# Minibinder swaps against a Rhizobiaceae HEPN domain-containing protein

Target, a HEPN domain-containing protein from Rhizobiaceae: MDLAHPDQSAKVRDILALATQYRDAAVKLGEGVSKPNHIPRRLLALHSIELYLNALLLAKGIDQKTICGFEHDLGERTRIAVNAGLVLRSRTAEHLATLSRNREYIVIRYGPVPTAKLSQINRVMATLDEVSKRVRRMLRAT

Starting minibinder: MSREFTDEELVRLLLRFINYLESLISPGERPAYEALLDEMAEAFGPDSPGIQRLIDSSRRRLRQ

A model of the two together, with the target as the first chain:
């Protein structure tokens, strides 16, 4: 496993820190509130997932310009991350592909009241939990 | 990192997030983005004046 590129290790750490801040904000936003339609929480969680995957791809030598070219496609990021050694449960990998296929990470296009069914927020948070743990495990040596 | 997540830290994070979203939206997406801002304002409520000001600033930028 190739660790972070020397000139990119600080950037990887910064992206991991930012991803963690978004995860913590998504968790905090859900505390003490039983509102099932949590569009802001969902967006924060999806952005956190994207940043965790970005940090992994960057650490594996994929340059930032290439990563930006994926726009917000979590499915493409996941495919490349798995090819680089990320181990995910099949349910989690499938959920990430579904998020991309249904464009759930671009909820703006569907408005604040979704016209199509979105993943349950608990499933989004579970996927975030696994991605964060697996990415941090792979990057622990950095 | 501390387990504490202060209101000021949350405001800074959300400012960064809103700037990111503004850089992505197209003119056709403005109504959906305004609806998202309304939902954010409702979700955070009146107890978050820093966040409310942040949302209002984004609304003003979109009207221009």
């Amino acid at each position: 496993m190739d660790l972070a590129h020397p000139d990119q290790s600080a950037k990887v750490r910064d992206i991991l820190a930012l991803a963690t801040q978004y995860r913590d904000a998504a968790v905090k936003l859900g505390e003490g509130v039983s509102k099932p339609n949590h569009i802001p929480r969902r967006l924060l969680a999806l952005h956190s997932i994207e940043l965790y995957l970005n940090a992994l791809l960057l650490a594996k030598g994929i340059d930032q310009k290439t990563i930006c070219g994926f726009e917000h496609d979590l499915g493409e990021r996941t495919r490349i991350a798995v090819n680089a050694g990320l181990v995910l449960r099949s349910r989690t990998a499938e959920h990430l592909a579904t998020l991309s296929r249904n464009r759930e990470y671009i909820v703006i296009r569907y408005g604040p009241v979704p016209t199509a069914k979105l993943s349950q927020i608990n499933r989004v948070m579970a996927t975030l939990d696994e991605v964060s743990k697996r990415v941090r495990r792979m990057l622990r040596a950095t | 990192m501390s387990r504490e997540f202060t209101d000021e830290e949350l405001v800074r994070l959300l400012l960064r997030f809103i700037n990111y979203l503004e850089s992505l939206i197209s003119p056709g997406e403005r109504p959906a983005y305004e609806a998202l801002l309304d939902e954010m304002a409702e979700a955070f409520g009146p107890d978050s004046p820093g966040i409310q000001r942040l949302i209002d600033s984004s609304r003003r930028r979109l009207r221009q």

The structures and binding effects below, however plausible, were computed rather than measured.

## Candidate 1: L13I

Taken on its own, L13I appeared binding-neutral in the prediction, so the starting design remained the template. In the binder's first helix, isoleucine lay against the target's Q21 and Y22 just as leucine had, suggesting that either branching pattern fitted. Elsewhere, binder Y33 lost contact with target I108.

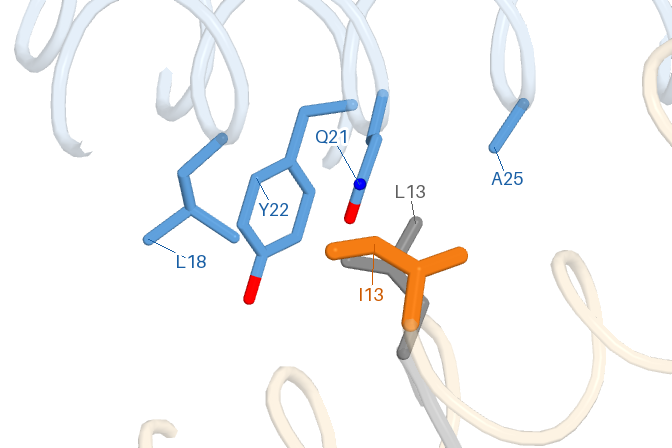
L13I beside target L18, Q21, Y22 and A25, with the old side chain gray, the new one orange and target residues blue. These views use one predicted model apiece and draw its polar contacts as dashes; the text counts only contacts that most of the models share.

## Candidate 2: A35Q and E39K

The A35Q/E39K variant was predicted to lose affinity. In the second helix, A35 had grazed target P112, while E39 had rested on target I39 and P40. The variant could not be placed reliably. Reversing the charge near the target's K35 may have hurt, but neither swap was tested alone.

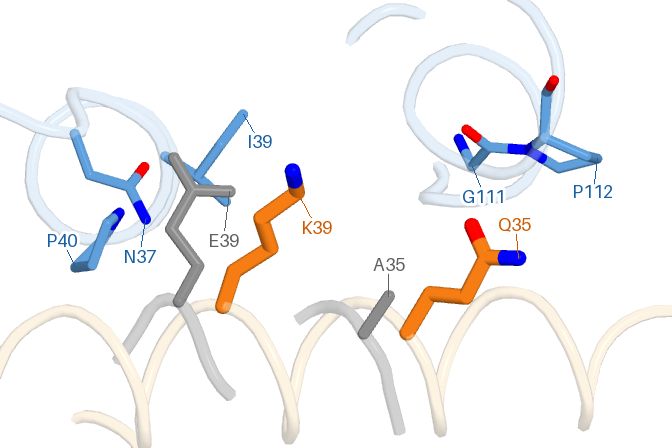
E39K and A35Q near target N37, I39, P40 and P112.

## Candidate 3: Y20L and E39A

Y20L and E39A together gave a looser predicted binder than the template. Y20, in the first helix, had met target H47 and H72 and hydrogen-bonded to the latter. Leucine lacked its ring and hydroxyl, and alanine lacked E39's reach and charge. Either loss could have mattered, and no dependable binding geometry emerged.

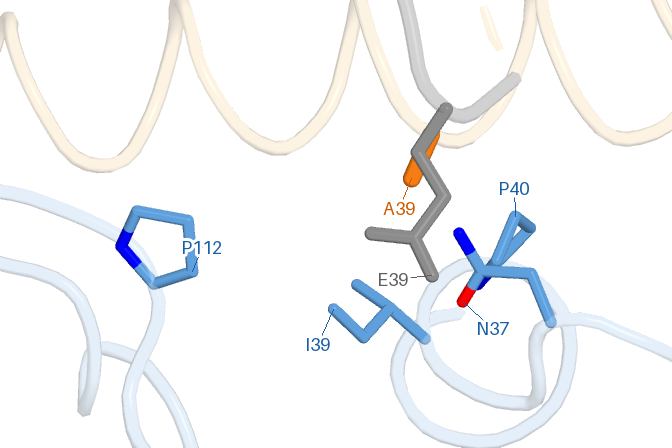
E39A near target N37, I39, P40 and P112.

## Candidate 4: F17Y

For F17Y, the model expected binding to fall. F17, in the first helix, had nestled among target Y22, L43, L44 and H47. The variant's placement was uncertain, but since only a hydroxyl had been added, this largely hydrophobic pocket probably lacked the room or the polar partner for it.

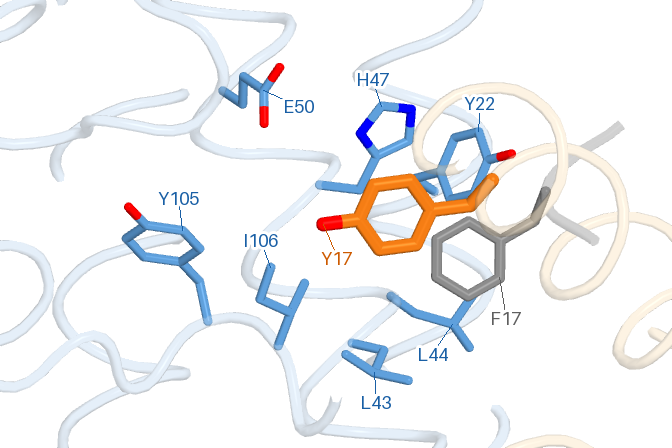
F17Y among target Y22, L43, L44 and H47.

## Candidate 5: R16I

With R16I, predicted binding appeared diminished. R16, also in the first helix, had leaned on target L18, and the variant found no convincing fit. Although isoleucine might seem a natural partner for leucine, arginine's long, flexible chain may have reached it more easily.

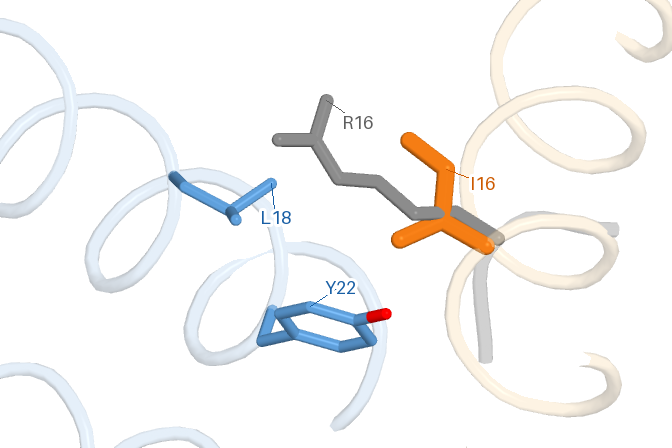
R16I near target L18 and Y22.

## Candidate 6: F5D and E39F

Taken together, F5D and E39F appeared to disfavor binding in the model. F5, in the loop before the first helix, had covered target D24, A25 and K28. Aspartate removed that ring and could have been repelled by D24, while E39F traded an acid for a bulky hydrophobe. Without a trustworthy complex, both explanations remained tentative.

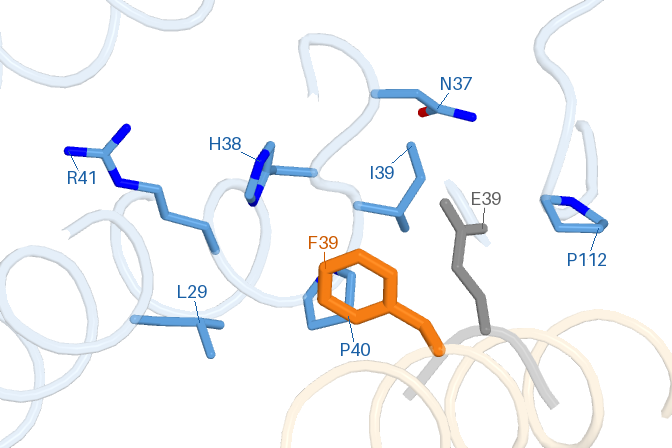
E39F, overlaid on the earlier design's pose, near target N37, I39 and P40.

## Candidate 7: F5Y and A35E

The F5Y/A35E variant was expected to lose affinity. Tyrosine added a hydroxyl to the ring that had faced target D24, A25 and K28, and glutamate brought bulk and charge near target P112. Again the binder's position was unresolved, and the cost could not be assigned to either swap.

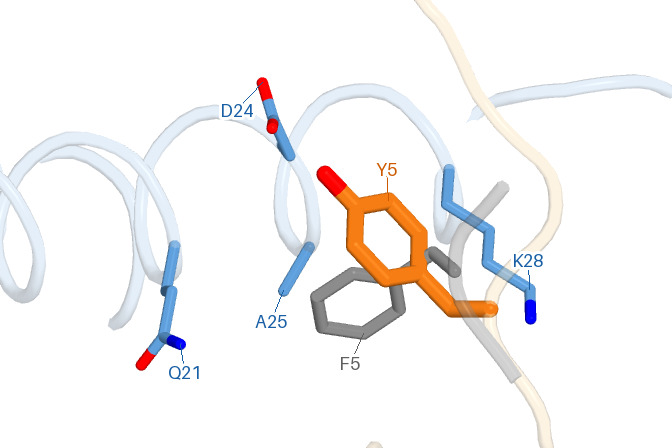
F5Y, overlaid on the earlier design's pose, near target Q21, D24, A25 and K28.

## Candidate 8: M40F

M40F yielded a far tighter predicted binder and became the template. This second-helix residue contacted target P40 both before and after, so the gain involved no new partner for it. Aromatic rings stack well on proline, and phenylalanine probably offered a broader, more rigid surface than methionine.

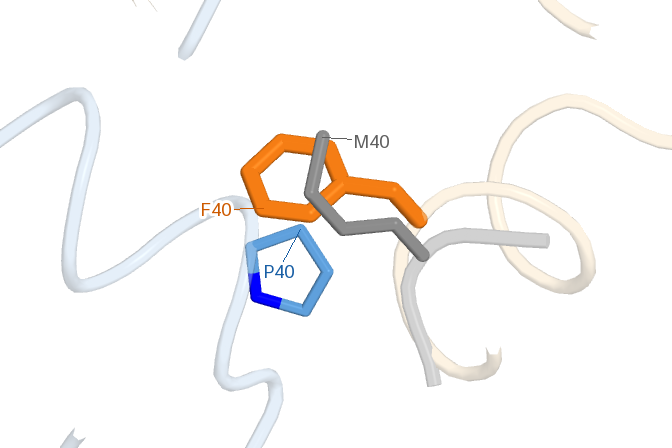
M40F against target P40.

## Candidate 9: L21D and F40Y

For L21D with F40Y, the model expected binding to fall sharply, and no reliable complex formed. L21, in the first helix, had made no lasting target contact, so a charge there may have disturbed the binder's own core. Alternatively, the hydroxyl may have suited the nonpolar surroundings of target P40 poorly.

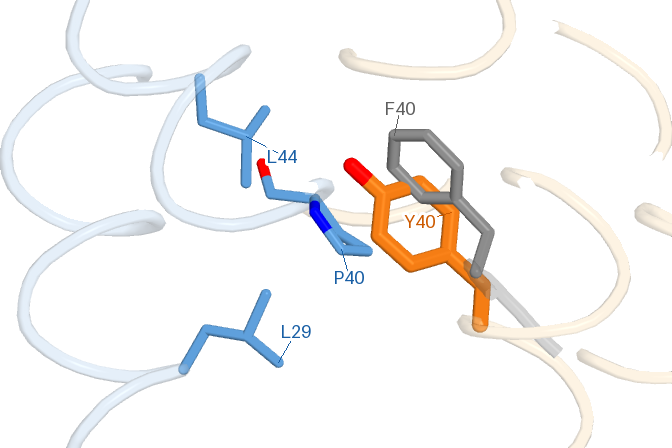
F40Y, overlaid on the earlier design's pose, near target L29, P40 and L44.

## Candidate 10: L24E and E39D

In the presence of L24E and E39D, predicted binding appeared enhanced, and both entered the template. At the end of the first helix, L24 had only brushed target H72; E24 hydrogen-bonded to it, while binder Y20 lost its own bond to that histidine.

E39 had formed a salt bridge with target K35 and touched P40. The shorter D39 gave up that bridge, hydrogen-bonded to target N37 and sat against N37, I39 and P40. Binder E42 also gained a hydrogen bond to N37. Better-placed acceptors plausibly helped, though the swaps' contributions were not separated.

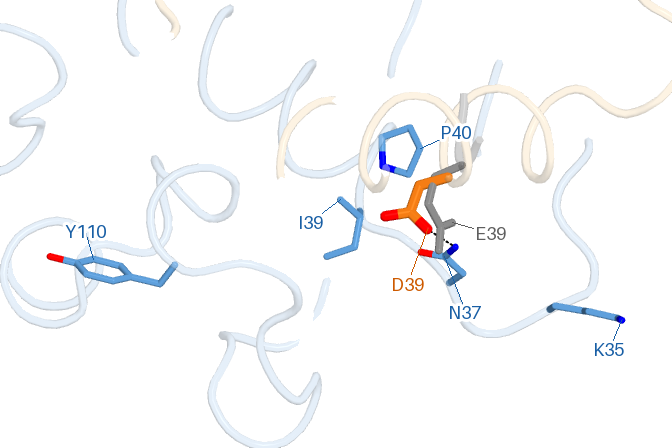
E39D near target K35, N37, I39 and P40.

## Candidate 11: L10Y and D39T

Combined, L10Y and D39T appeared to disfavor binding in the prediction. In the first helix, Y10 kept leucine's contacts with target A25 and K28. T39, however, lost the hydrogen bond to target N37 and only skimmed N37, I39 and P40. This pointed toward the missing carboxylate, without clearing the bulkier tyrosine.

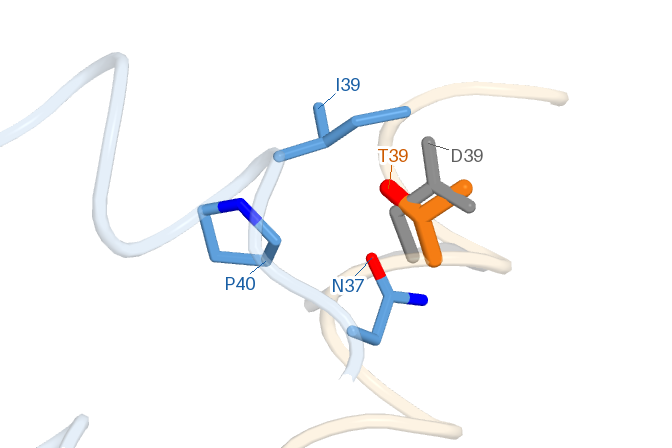
D39T near target N37, I39 and P40.

## Candidate 12: D7E and L36F

The D7E/L36F variant was predicted to lose much affinity. D7, early in the first helix, had made a salt bridge with target K28, which the longer E7 did not sustain. In the second helix, F36 kept leucine's contact with target L43 and added I39, but binder D39 came away from target P40. The lost bridge, crowding by the ring, or both may have been responsible.

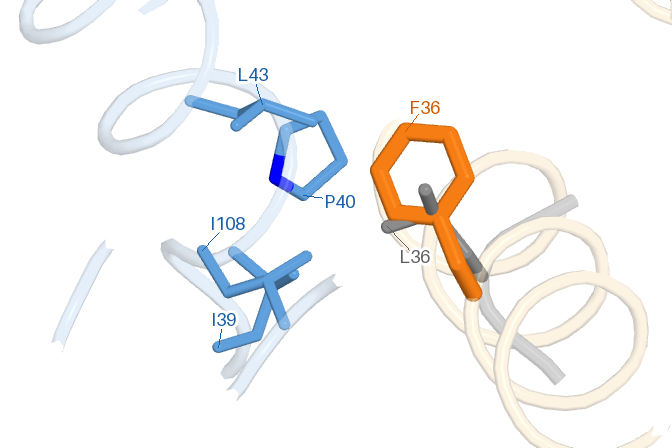
L36F among target I39, P40, L43 and I108.

## Candidate 13: A43Q and S48Y

A43Q with S48Y produced a tighter predicted binder, which became the template. Late in the second helix, A43 had rested on target P40, whereas Q43 only lightly met L29, K35 and P40. Loop position 48 had no persistent target contact with either side chain, so direct contacts explained little. A small repositioning may have helped: binder L10 gained target L29 and binder F44 gained target P40, although binder E42 lost its bond to N37.

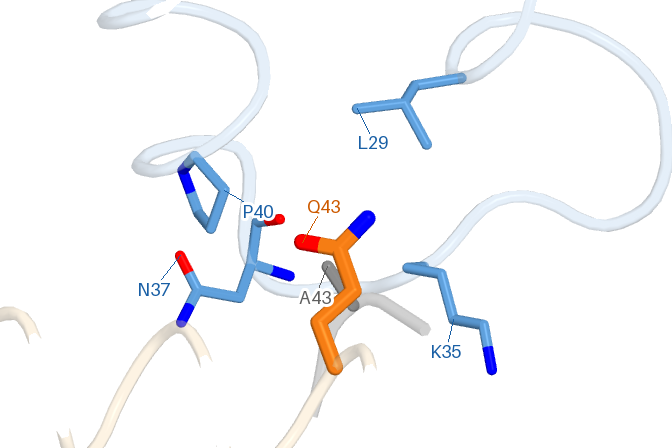
A43Q near target L29, K35, N37 and P40.

## Candidate 14: L10A and R16K

For L10A with R16K, the model expected a steep fall in binding. A10 still reached target A25, K28 and L29, but with much less hydrophobic surface. K16 lost arginine's contact with target L18 and only grazed Y22.

Binder L14 gained target P40 and L43, and binder F40 gained I39. Meanwhile, binder F17, Y20 and D39 lost target L44, H47 and I39, respectively. The smaller side chains may have let the binder settle into a poorer fit.

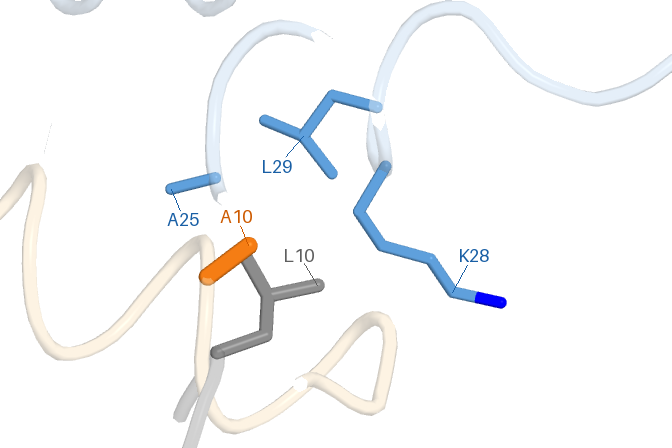
L10A against target A25, K28 and L29.

## Candidate 15: E4D and S26R

With E4D and S26R, predicted binding appeared essentially unaffected, and the template stayed. Near the binder's N-terminus, D4 lost glutamate's faint contact with target K28. In the loop between the helices, R26 formed a salt bridge with target E71, where serine had had no regular partner. Such peripheral charge pairs often add little, since water competes for them.

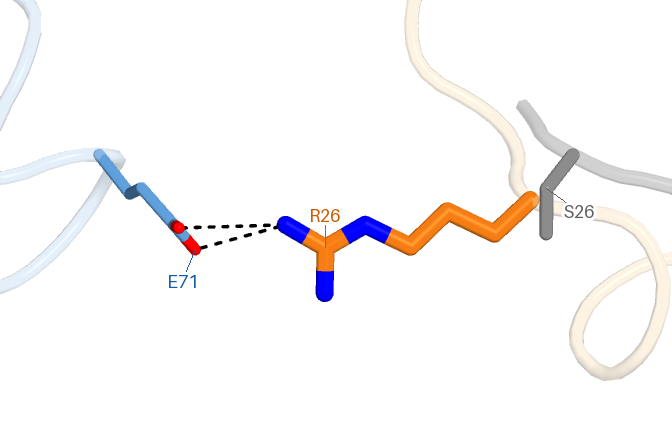
S26R beside target E71.

## Candidate 16: I25L and A35E

Taken together, I25L and A35E appeared strongly to disfavor binding in the model. Neither loop position 25 nor second-helix position 35 held a stable target contact before or after, so the contacts did not explain the loss. A35E had also featured in candidate 7, but was never isolated.

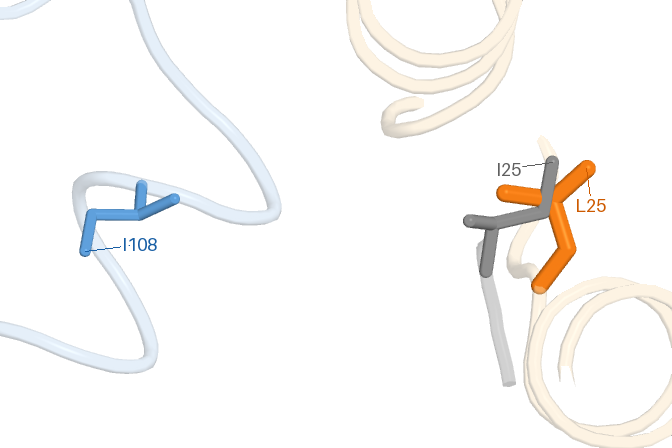
I25L near target I108.

## What the predictions favored

Candidate 13 was the best design overall, carrying L24E, E39D, M40F, A43Q and S48Y. Its interface was confidently modelled, and its predicted binding was far better than that of the starting design.

Final minibinder: MSREFTDEELVRLLLRFINYLESEISPGERPAYEALLDDFAEQFGPDYPGIQRLIDSSRRRLRQ

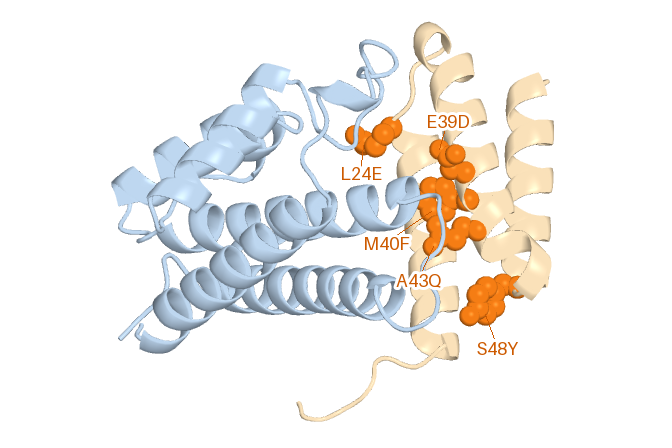
The final complex, with the target pale blue, the binder pale orange and side chains that differ from the start as orange spheres.

The predictions favored a hydrophobic center, with binder F17 in the pocket of target Y22, L43, L44 and H47, and binder F40 on target P40, the only gain traced to a single swap. Around these, binder F5 and L10 covered target A25 and K28, L36 met target L43 and I108, F44 met target L29 and P40, and Y20 met target H47 and I106. Position 13 accepted leucine or isoleucine, while position 16 did best with arginine against target L18.

At the edges, the model favored acids of suitable length: binder D7 for target K28, E24 for H72 and D39 for N37. The clearest swaps to avoid were F17Y and R16I, each predicted to weaken binding alone. Paired swaps also cautioned, less directly, against removing the acid at 39, lengthening D7, shrinking L10, enlarging A35 or L36, and adding polarity at 5, 21 or 40.